Interviewer: What is the target, and where does the binder sit on it?

Designer: It is a DUF86 domain-containing protein from Desulfuromonadales. The site is a helical surface where leucines and aromatic side chains lie among charged residues. Nothing here has been made or tested, so all structures and binding effects are predictions.

Interviewer: The target sequence is: MKISDRYRSIISDVRFLHEKLAGELSEGGERICRELQKAFEVLEELEDVGEIPQMRLEYKLSPLLLKAHGHLDRARVDVEKIDSKHAERIWEVEQTIYRLLNSL

The starting design, an 87-residue minibinder, is: DEEYDEEDDEILEELAEDPEGRELYDLFMDVVEYYARVARRASPRRRDFYRLAVRILRKRLVKLGKGEYFPVIQRRARRVIRRALRQ

Predicted structure:
């Protein structure tokens, strides 16, 4: 699987989590949703990931993935207090980010 | 040691004169400051991620020709973490 496909998959997973939790966490979930939105926005800063030359992929992706991981982990810690199932879903995205970072 | 702090500050200011060096330093210290807030209860996986972030920083510094700054950044990071653990 191409690195660009893996990156897009991470964006898709973060967007899905944000949308799902925004619908399920009405009260007390605002900070969680804000952190998920920030993770999404950071990852979306990079336009046209599929057009980035292979030699520049690590350089372009690593800062964004590091920042997004931080936002996801902040959200996960708060979600863990409410619903461990959703915390596990966020954790899985963090692991996907970890594996991608480690492969670059 | 306050004397080491001043020397390290001057070296890090030198790194920051390069915009790419400043950006990389700011990114790493953001990661360090978050890790410091959670270090007391850090799971093995959080520690593994932190080690990966450190490895990425070193790799990028070397690519910029600035690998000599890595020990200084690492000293700053350890100090930040140690201070957080005392609180």

With that as the baseline, how does Ile56→Thr alter the way the binder recognises the target?

Designer: Predicted recognition worsens. Ile56, in the binder's third helix, rests against the target's Leu66 and Leu101. Threonine only grazes Ser62 and Leu66, and is probably too small and polar for this greasy patch. Ile56 stays.

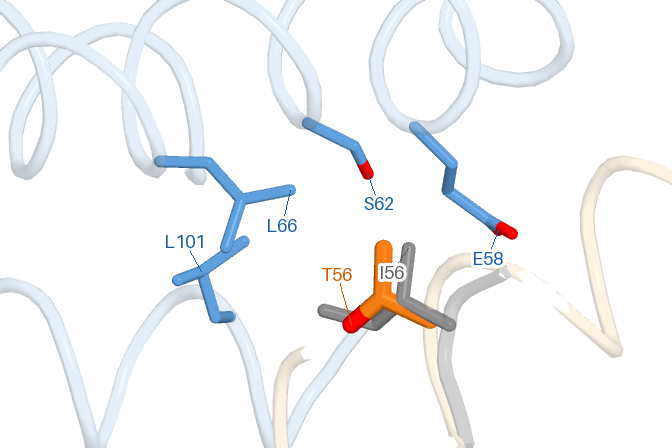
Ile56→Thr is shown near target Ser62, Leu66 and Leu101, with the old side chain gray, the new one orange and target residues blue. Each close-up shows one of several predicted models, with close polar atoms joined by dashes; the text goes by what most predictions agree on, which may be fewer bonds.

Interviewer: Is Arg46→Tyr tolerated without loss of affinity?

Designer: No, predicted affinity drops. Arg46, in the third helix, forms a salt bridge with target Asp73, though it lies near the like-charged Arg76. Tyrosine hydrogen-bonds to both and leans on Asp73. The charge pair seems worth more than those neutral contacts, and arginine is kept.

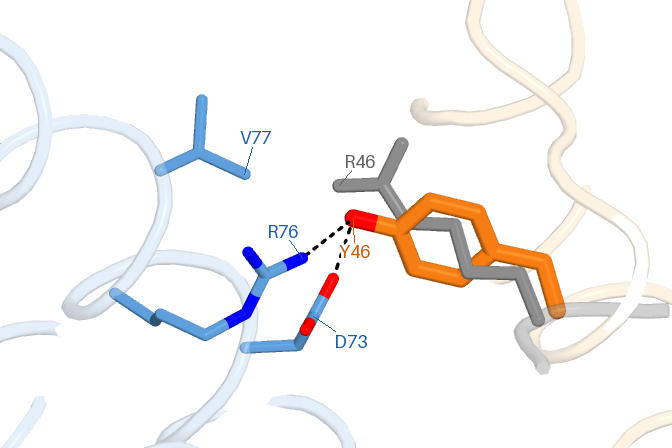
Arg46→Tyr is shown with target Asp73, Arg76 and Val77.

Interviewer: Does binding rise after Val31→Ile + Lys59→Asn?

Designer: Yes, it is predicted to rise. Val31, in the second helix, has no steady contact, whereas isoleucine, one carbon larger, reaches target Leu66. In the third helix, Asn59 gives up the lysine's faint touch on target Leu104. The added hydrophobic packing is a plausible cause, but neither edit is seen alone. Both enter the baseline.

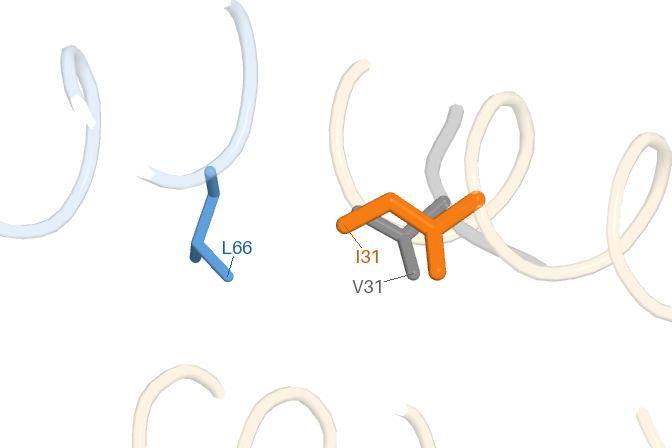
Val31→Ile is shown with target Leu66.

Interviewer: Does the Glu20→Leu + Leu27→Phe variant hold on to the target more tightly?

Designer: Seemingly not; its modelled grip loosens greatly. In the baseline's second helix, Glu20 hydrogen-bonds to target Tyr59, and Leu27 nestles against target Pro63, Leu66 and Lys67. The variant cannot be placed reliably on the target, so its contacts are unknown. A lost hydrogen bond, an oversized ring or both could be responsible, and neither edit is kept.

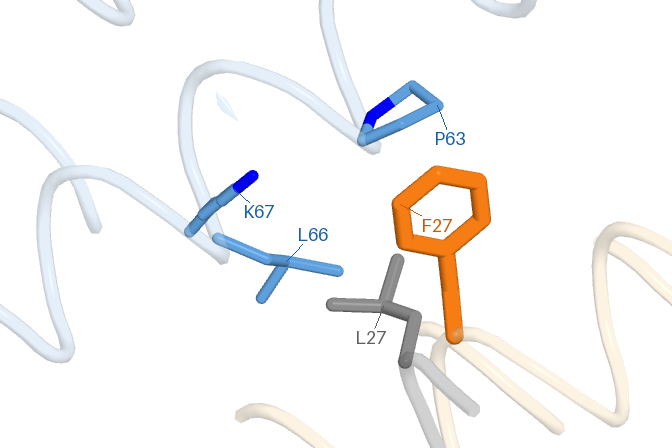
Leu27→Phe is shown with target Pro63, Leu66 and Lys67.

Interviewer: What does Phe49→Lys do to recognition?

Designer: Predicted recognition worsens sharply. Phe49 projects from the third helix among the target's Leu66, His69, Tyr98 and Leu101. With lysine, no dependable binding arrangement emerges. Burying a charge in place of an aromatic ring is likely to be costly in such nonpolar surroundings, and Phe49 remains.

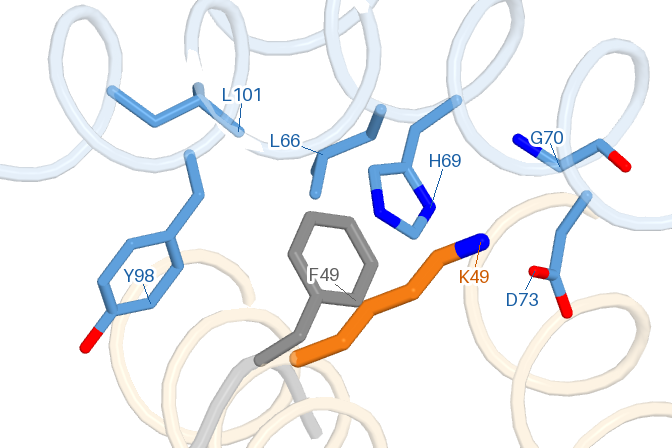
Phe49→Lys is laid onto the baseline's pose, among target Leu66, His69, Tyr98 and Leu101.

Interviewer: Can the binder take Arg60→Ser without losing affinity?

Designer: No, the computed loss is large. Arg60, in the third helix, hydrogen-bonds to the backbone of target Tyr59 and lies along Tyr59 and Pro63. Serine is presumably too short to do both jobs, though the variant's position is too uncertain to show this. The edit is dropped.

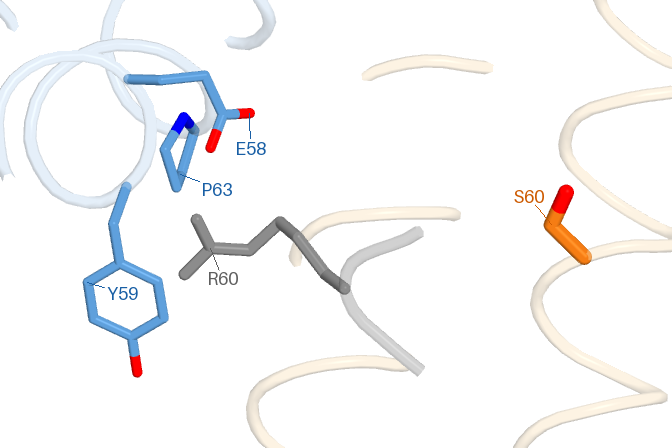
Arg60→Ser is laid onto the baseline's pose, beside target Glu58, Tyr59 and Pro63.

Interviewer: Does binding go up with Ile31→Tyr + Asp48→Ile?

Designer: No, it falls steeply in the prediction. Tyr31 keeps contact with target Leu66 and adds His69, while position 48, in the third helix, meets target Tyr98 either way. Nearby packing shifts: the binder's Phe49, Leu52 and Ile56 lose target Leu66, Asn102 and Leu101 respectively, as its Ala53 picks up Leu66 and its Ile56 picks up Ser62. This variant alone cannot separate the two edits, and both are discarded.

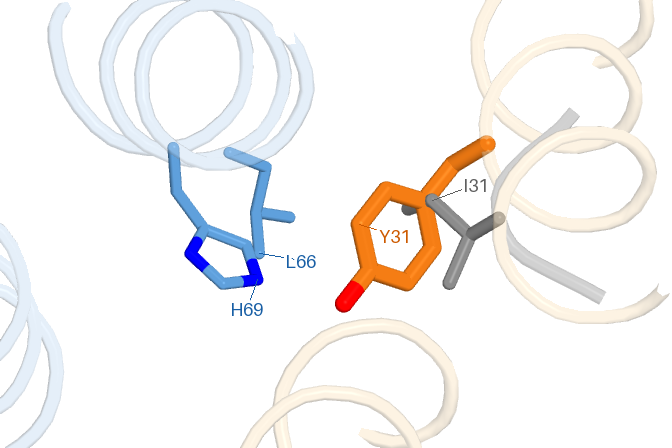
Ile31→Tyr is shown with target Leu66 and His69.

Interviewer: Does Ile31→Tyr by itself give a tighter hold?

Designer: Apparently not; the predicted hold is far looser. Tyrosine again touches target Leu66 and His69, now with a hydrogen bond to the histidine, and binder Phe49 gains target Ile97. But the same shifts recur at binder Phe49, Leu52, Ala53 and Ile56. Tyrosine is thus enough to do the damage, probably because its bulk displaces neighbours from their hydrophobic partners. Ile31 stays.

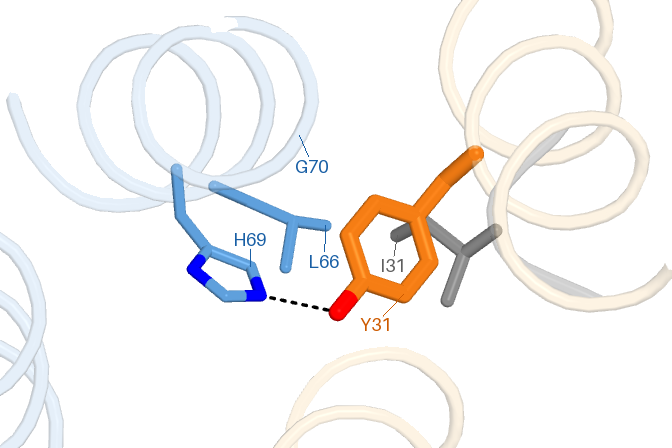
Ile31→Tyr is shown with target Leu66, His69 and Gly70.

Interviewer: How does Arg60→Phe change recognition?

Designer: Recognition is expected to be much worse, and no trustworthy complex results. A phenyl ring could in principle lie against target Tyr59 and Pro63, but it cannot donate arginine's hydrogen bond to the Tyr59 backbone. Bulk alone appears insufficient, and the baseline stands.

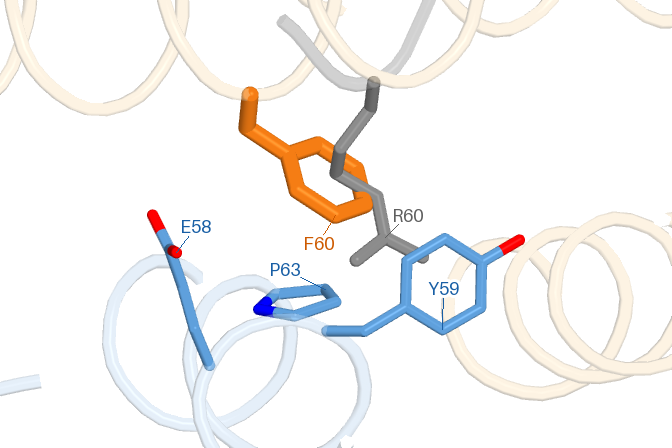
Arg60→Phe is shown with target Glu58, Tyr59 and Pro63.

Interviewer: Is affinity preserved with Asp48→Arg?

Designer: Yes, and predicted affinity even improves. Both side chains rest on target Tyr98, and the new contact appears elsewhere, as a salt bridge from binder Arg60 to target Glu58. A long cationic side chain may suit an aromatic ring better than a carboxylate does, but the local contacts do not settle the cause. Arg48 joins the baseline.

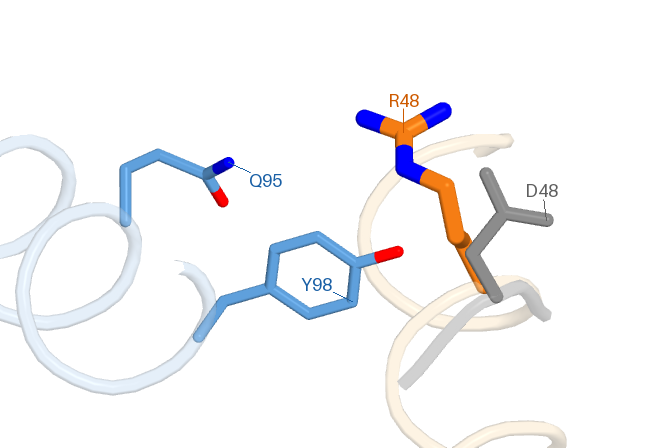
Asp48→Arg is shown with target Gln95 and Tyr98.

Interviewer: Tell me whether binding rises after Arg60→Gln.

Designer: No, computed binding falls a long way, and the variant finds no convincing placement. The baseline's arginine now pairs with target Glu58 as well as engaging Tyr59 and Pro63. Glutamine can donate hydrogen bonds but is shorter and neutral, which suggests that reach or charge matters too. Arg60 is retained.

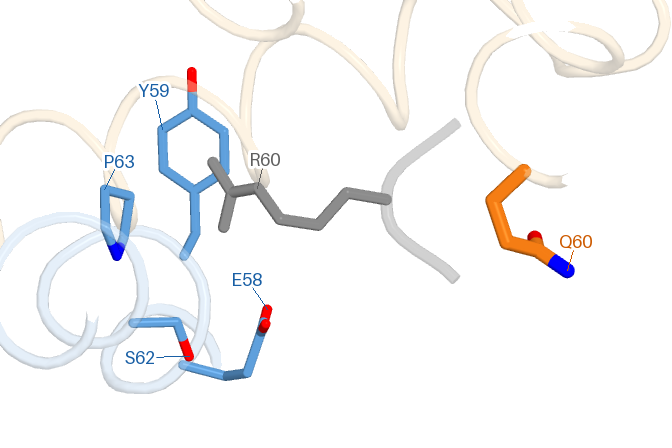
Arg60→Gln is laid onto the baseline's pose, near target Glu58, Tyr59, Ser62 and Pro63.

Interviewer: Does a variant with just Leu27→Phe grip more firmly?

Designer: Seemingly not; its predicted grip is far weaker. Leucine fits against target Pro63, Leu66 and Lys67, while phenylalanine leaves the docking unresolved even with binder Glu20 intact. The rigid ring may simply not fit. This edit could account for the earlier paired result, leaving the effect of Glu20→Leu unknown. Leu27 stays.

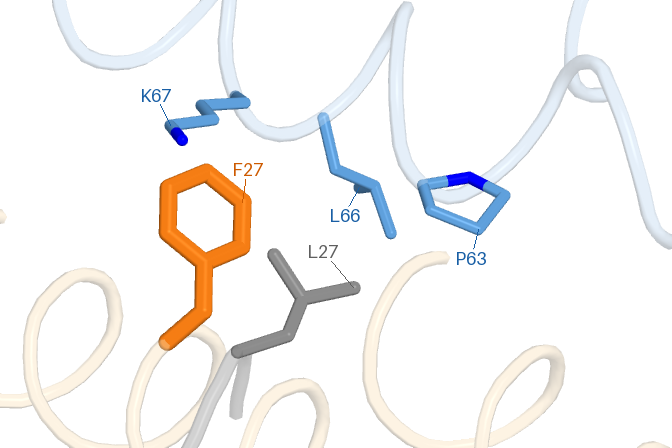
Leu27→Phe is shown beside target Pro63, Leu66 and Lys67.

Interviewer: How is recognition affected by Asp30→Glu + Ala53→Gly?

Designer: Modelled recognition deteriorates badly. Asp30, in the second helix, makes a salt bridge with target Arg74, but the longer glutamate only brushes Lys67, His71 and Arg74. Position 53 skims target Leu66 before and after. Binder Leu27 and Ile56 lose Leu66, and Arg48 loses target Tyr98 as Phe49 gains it. The broken bridge may matter, or glycine may destabilise the third helix. Neither edit is carried forward.

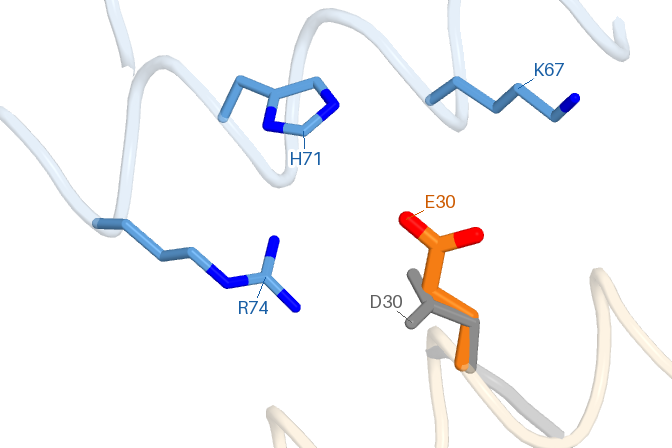
Asp30→Glu is shown with target Lys67, His71 and Arg74.

Interviewer: Is Tyr34→Asp tolerated with no cost in affinity?

Designer: Yes, and affinity is even predicted to increase. Tyr34, in the second helix, hydrogen-bonds to target Asp73 and presses against Asp73 and Arg74. Aspartate instead forms a salt bridge with Arg74, and binder Arg46 settles against target Asp73 and Trp91. The binder also loses the bridges from Asp30 to Arg74 and Arg60 to Glu58, and the packing of Ile56 on Leu66, so the gain is hard to assign to one contact. Asp34 enters the baseline.

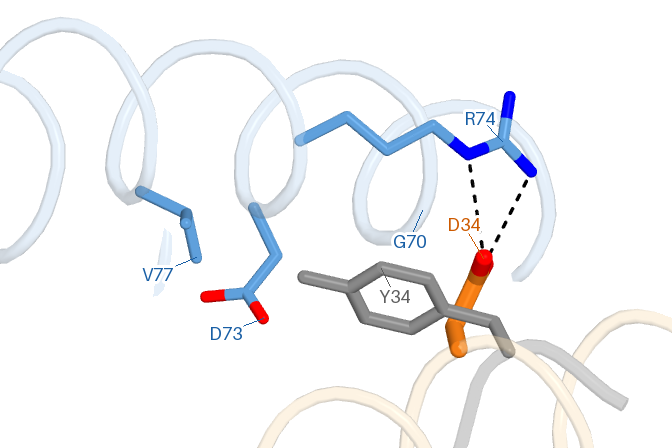
Tyr34→Asp is shown with target Gly70, Asp73, Arg74 and Val77.

Interviewer: Does binding increase with Arg60→Val?

Designer: No, predicted binding drops heavily, with no reliable bound structure. Valine has neither arginine's length for lying along target Tyr59 and Pro63 nor a side-chain donor for the Tyr59 backbone. Like serine, phenylalanine and glutamine, it points to a need for arginine's combination of reach, charge and hydrogen bonding. The baseline is unchanged.

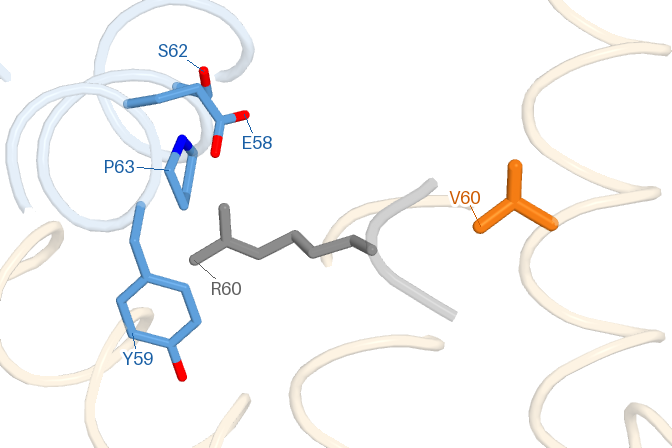
Arg60→Val is laid onto the baseline's pose, near target Glu58, Tyr59, Ser62 and Pro63.

Interviewer: Does the Arg45→Phe variant hold on more tightly?

Designer: It seems not; the computed hold slackens greatly. Arg45, in the third helix, forms a salt bridge with target Glu88 and lies against Trp91 and Gln95. Phenylalanine keeps that packing and adds Tyr98, but forfeits the bridge, and binder Arg46 loses its packing on target Asp73 and Trp91. The extra aromatic contact apparently cannot repay those losses, so Arg45 remains.

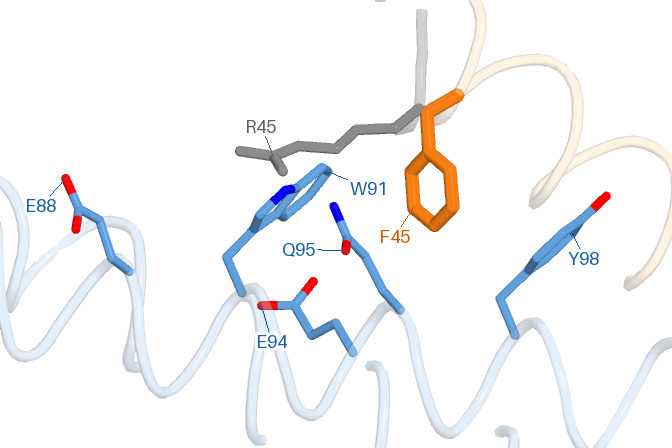
Arg45→Phe is shown with target Glu88, Trp91, Gln95 and Tyr98.

Interviewer: How does Asp34→Gly alter recognition?

Designer: Predicted recognition is about the same. Glycine gives up the salt bridge to target Arg74 and makes no lasting contact, while binder Arg37 comes to rest on Arg74. The bridge therefore looks dispensable, and the earlier gain here may owe more to removing tyrosine than to adding a charge. The baseline keeps Asp34.

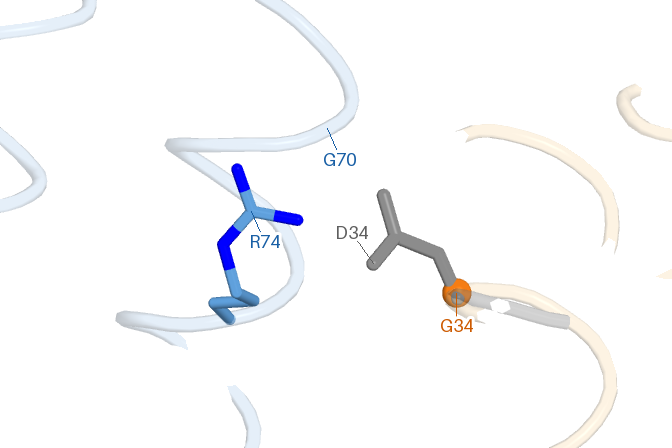
Asp34→Gly is shown with target Gly70 and Arg74.

Interviewer: Which design comes out best overall?

Designer: The one carrying Val31→Ile + Tyr34→Asp + Asp48→Arg + Lys59→Asn. It is predicted to bind far better than the start, with a confidently modelled interface. Its sequence is: DEEYDEEDDEILEELAEDPEGRELYDLFMDIVEDYARVARRASPRRRRFYRLAVRILRNRLVKLGKGEYFPVIQRRARRVIRRALRQ

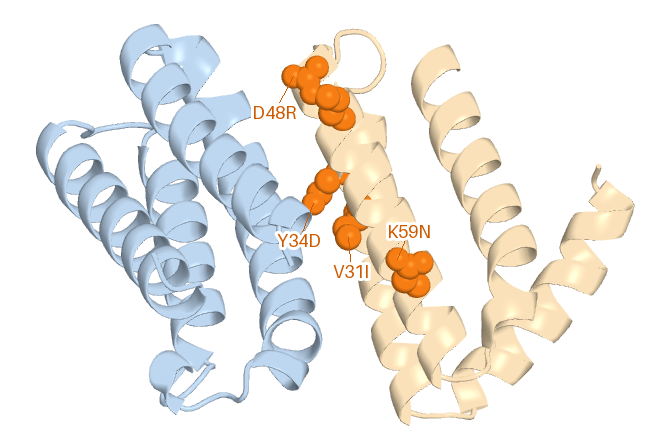
The whole final complex is shown with the target pale blue, the binder pale orange and the side chains that differ from the start as orange spheres.

Interviewer: So what does this target want from a binder?

Designer: The predictions favor a closely fitted hydrophobic centre over the target's Leu66, Tyr98 and Leu101. The binder supplies an aromatic ring at Phe49 and aliphatic side chains at Leu27, Ile31 and Ile56. Its Leu52 and Leu57 also make contact, though no variant probes them. What fares poorly in this centre is a ring at 27 or 31, a lysine at 49 or a small polar residue at 56.

Around it, the predictions favor arginines: Arg60 against target Tyr59 and Pro63, Arg45 with Glu88 and Trp91, Arg46 with Asp73, and Arg48 on Tyr98. Binder position 34 does better with a small residue than with tyrosine, and Asp30 and Ala53 are safest left alone, although they are only changed together. Above all, the predictions favor keeping Arg60, and avoiding bulky replacements that add a contact of their own while costing their neighbours theirs.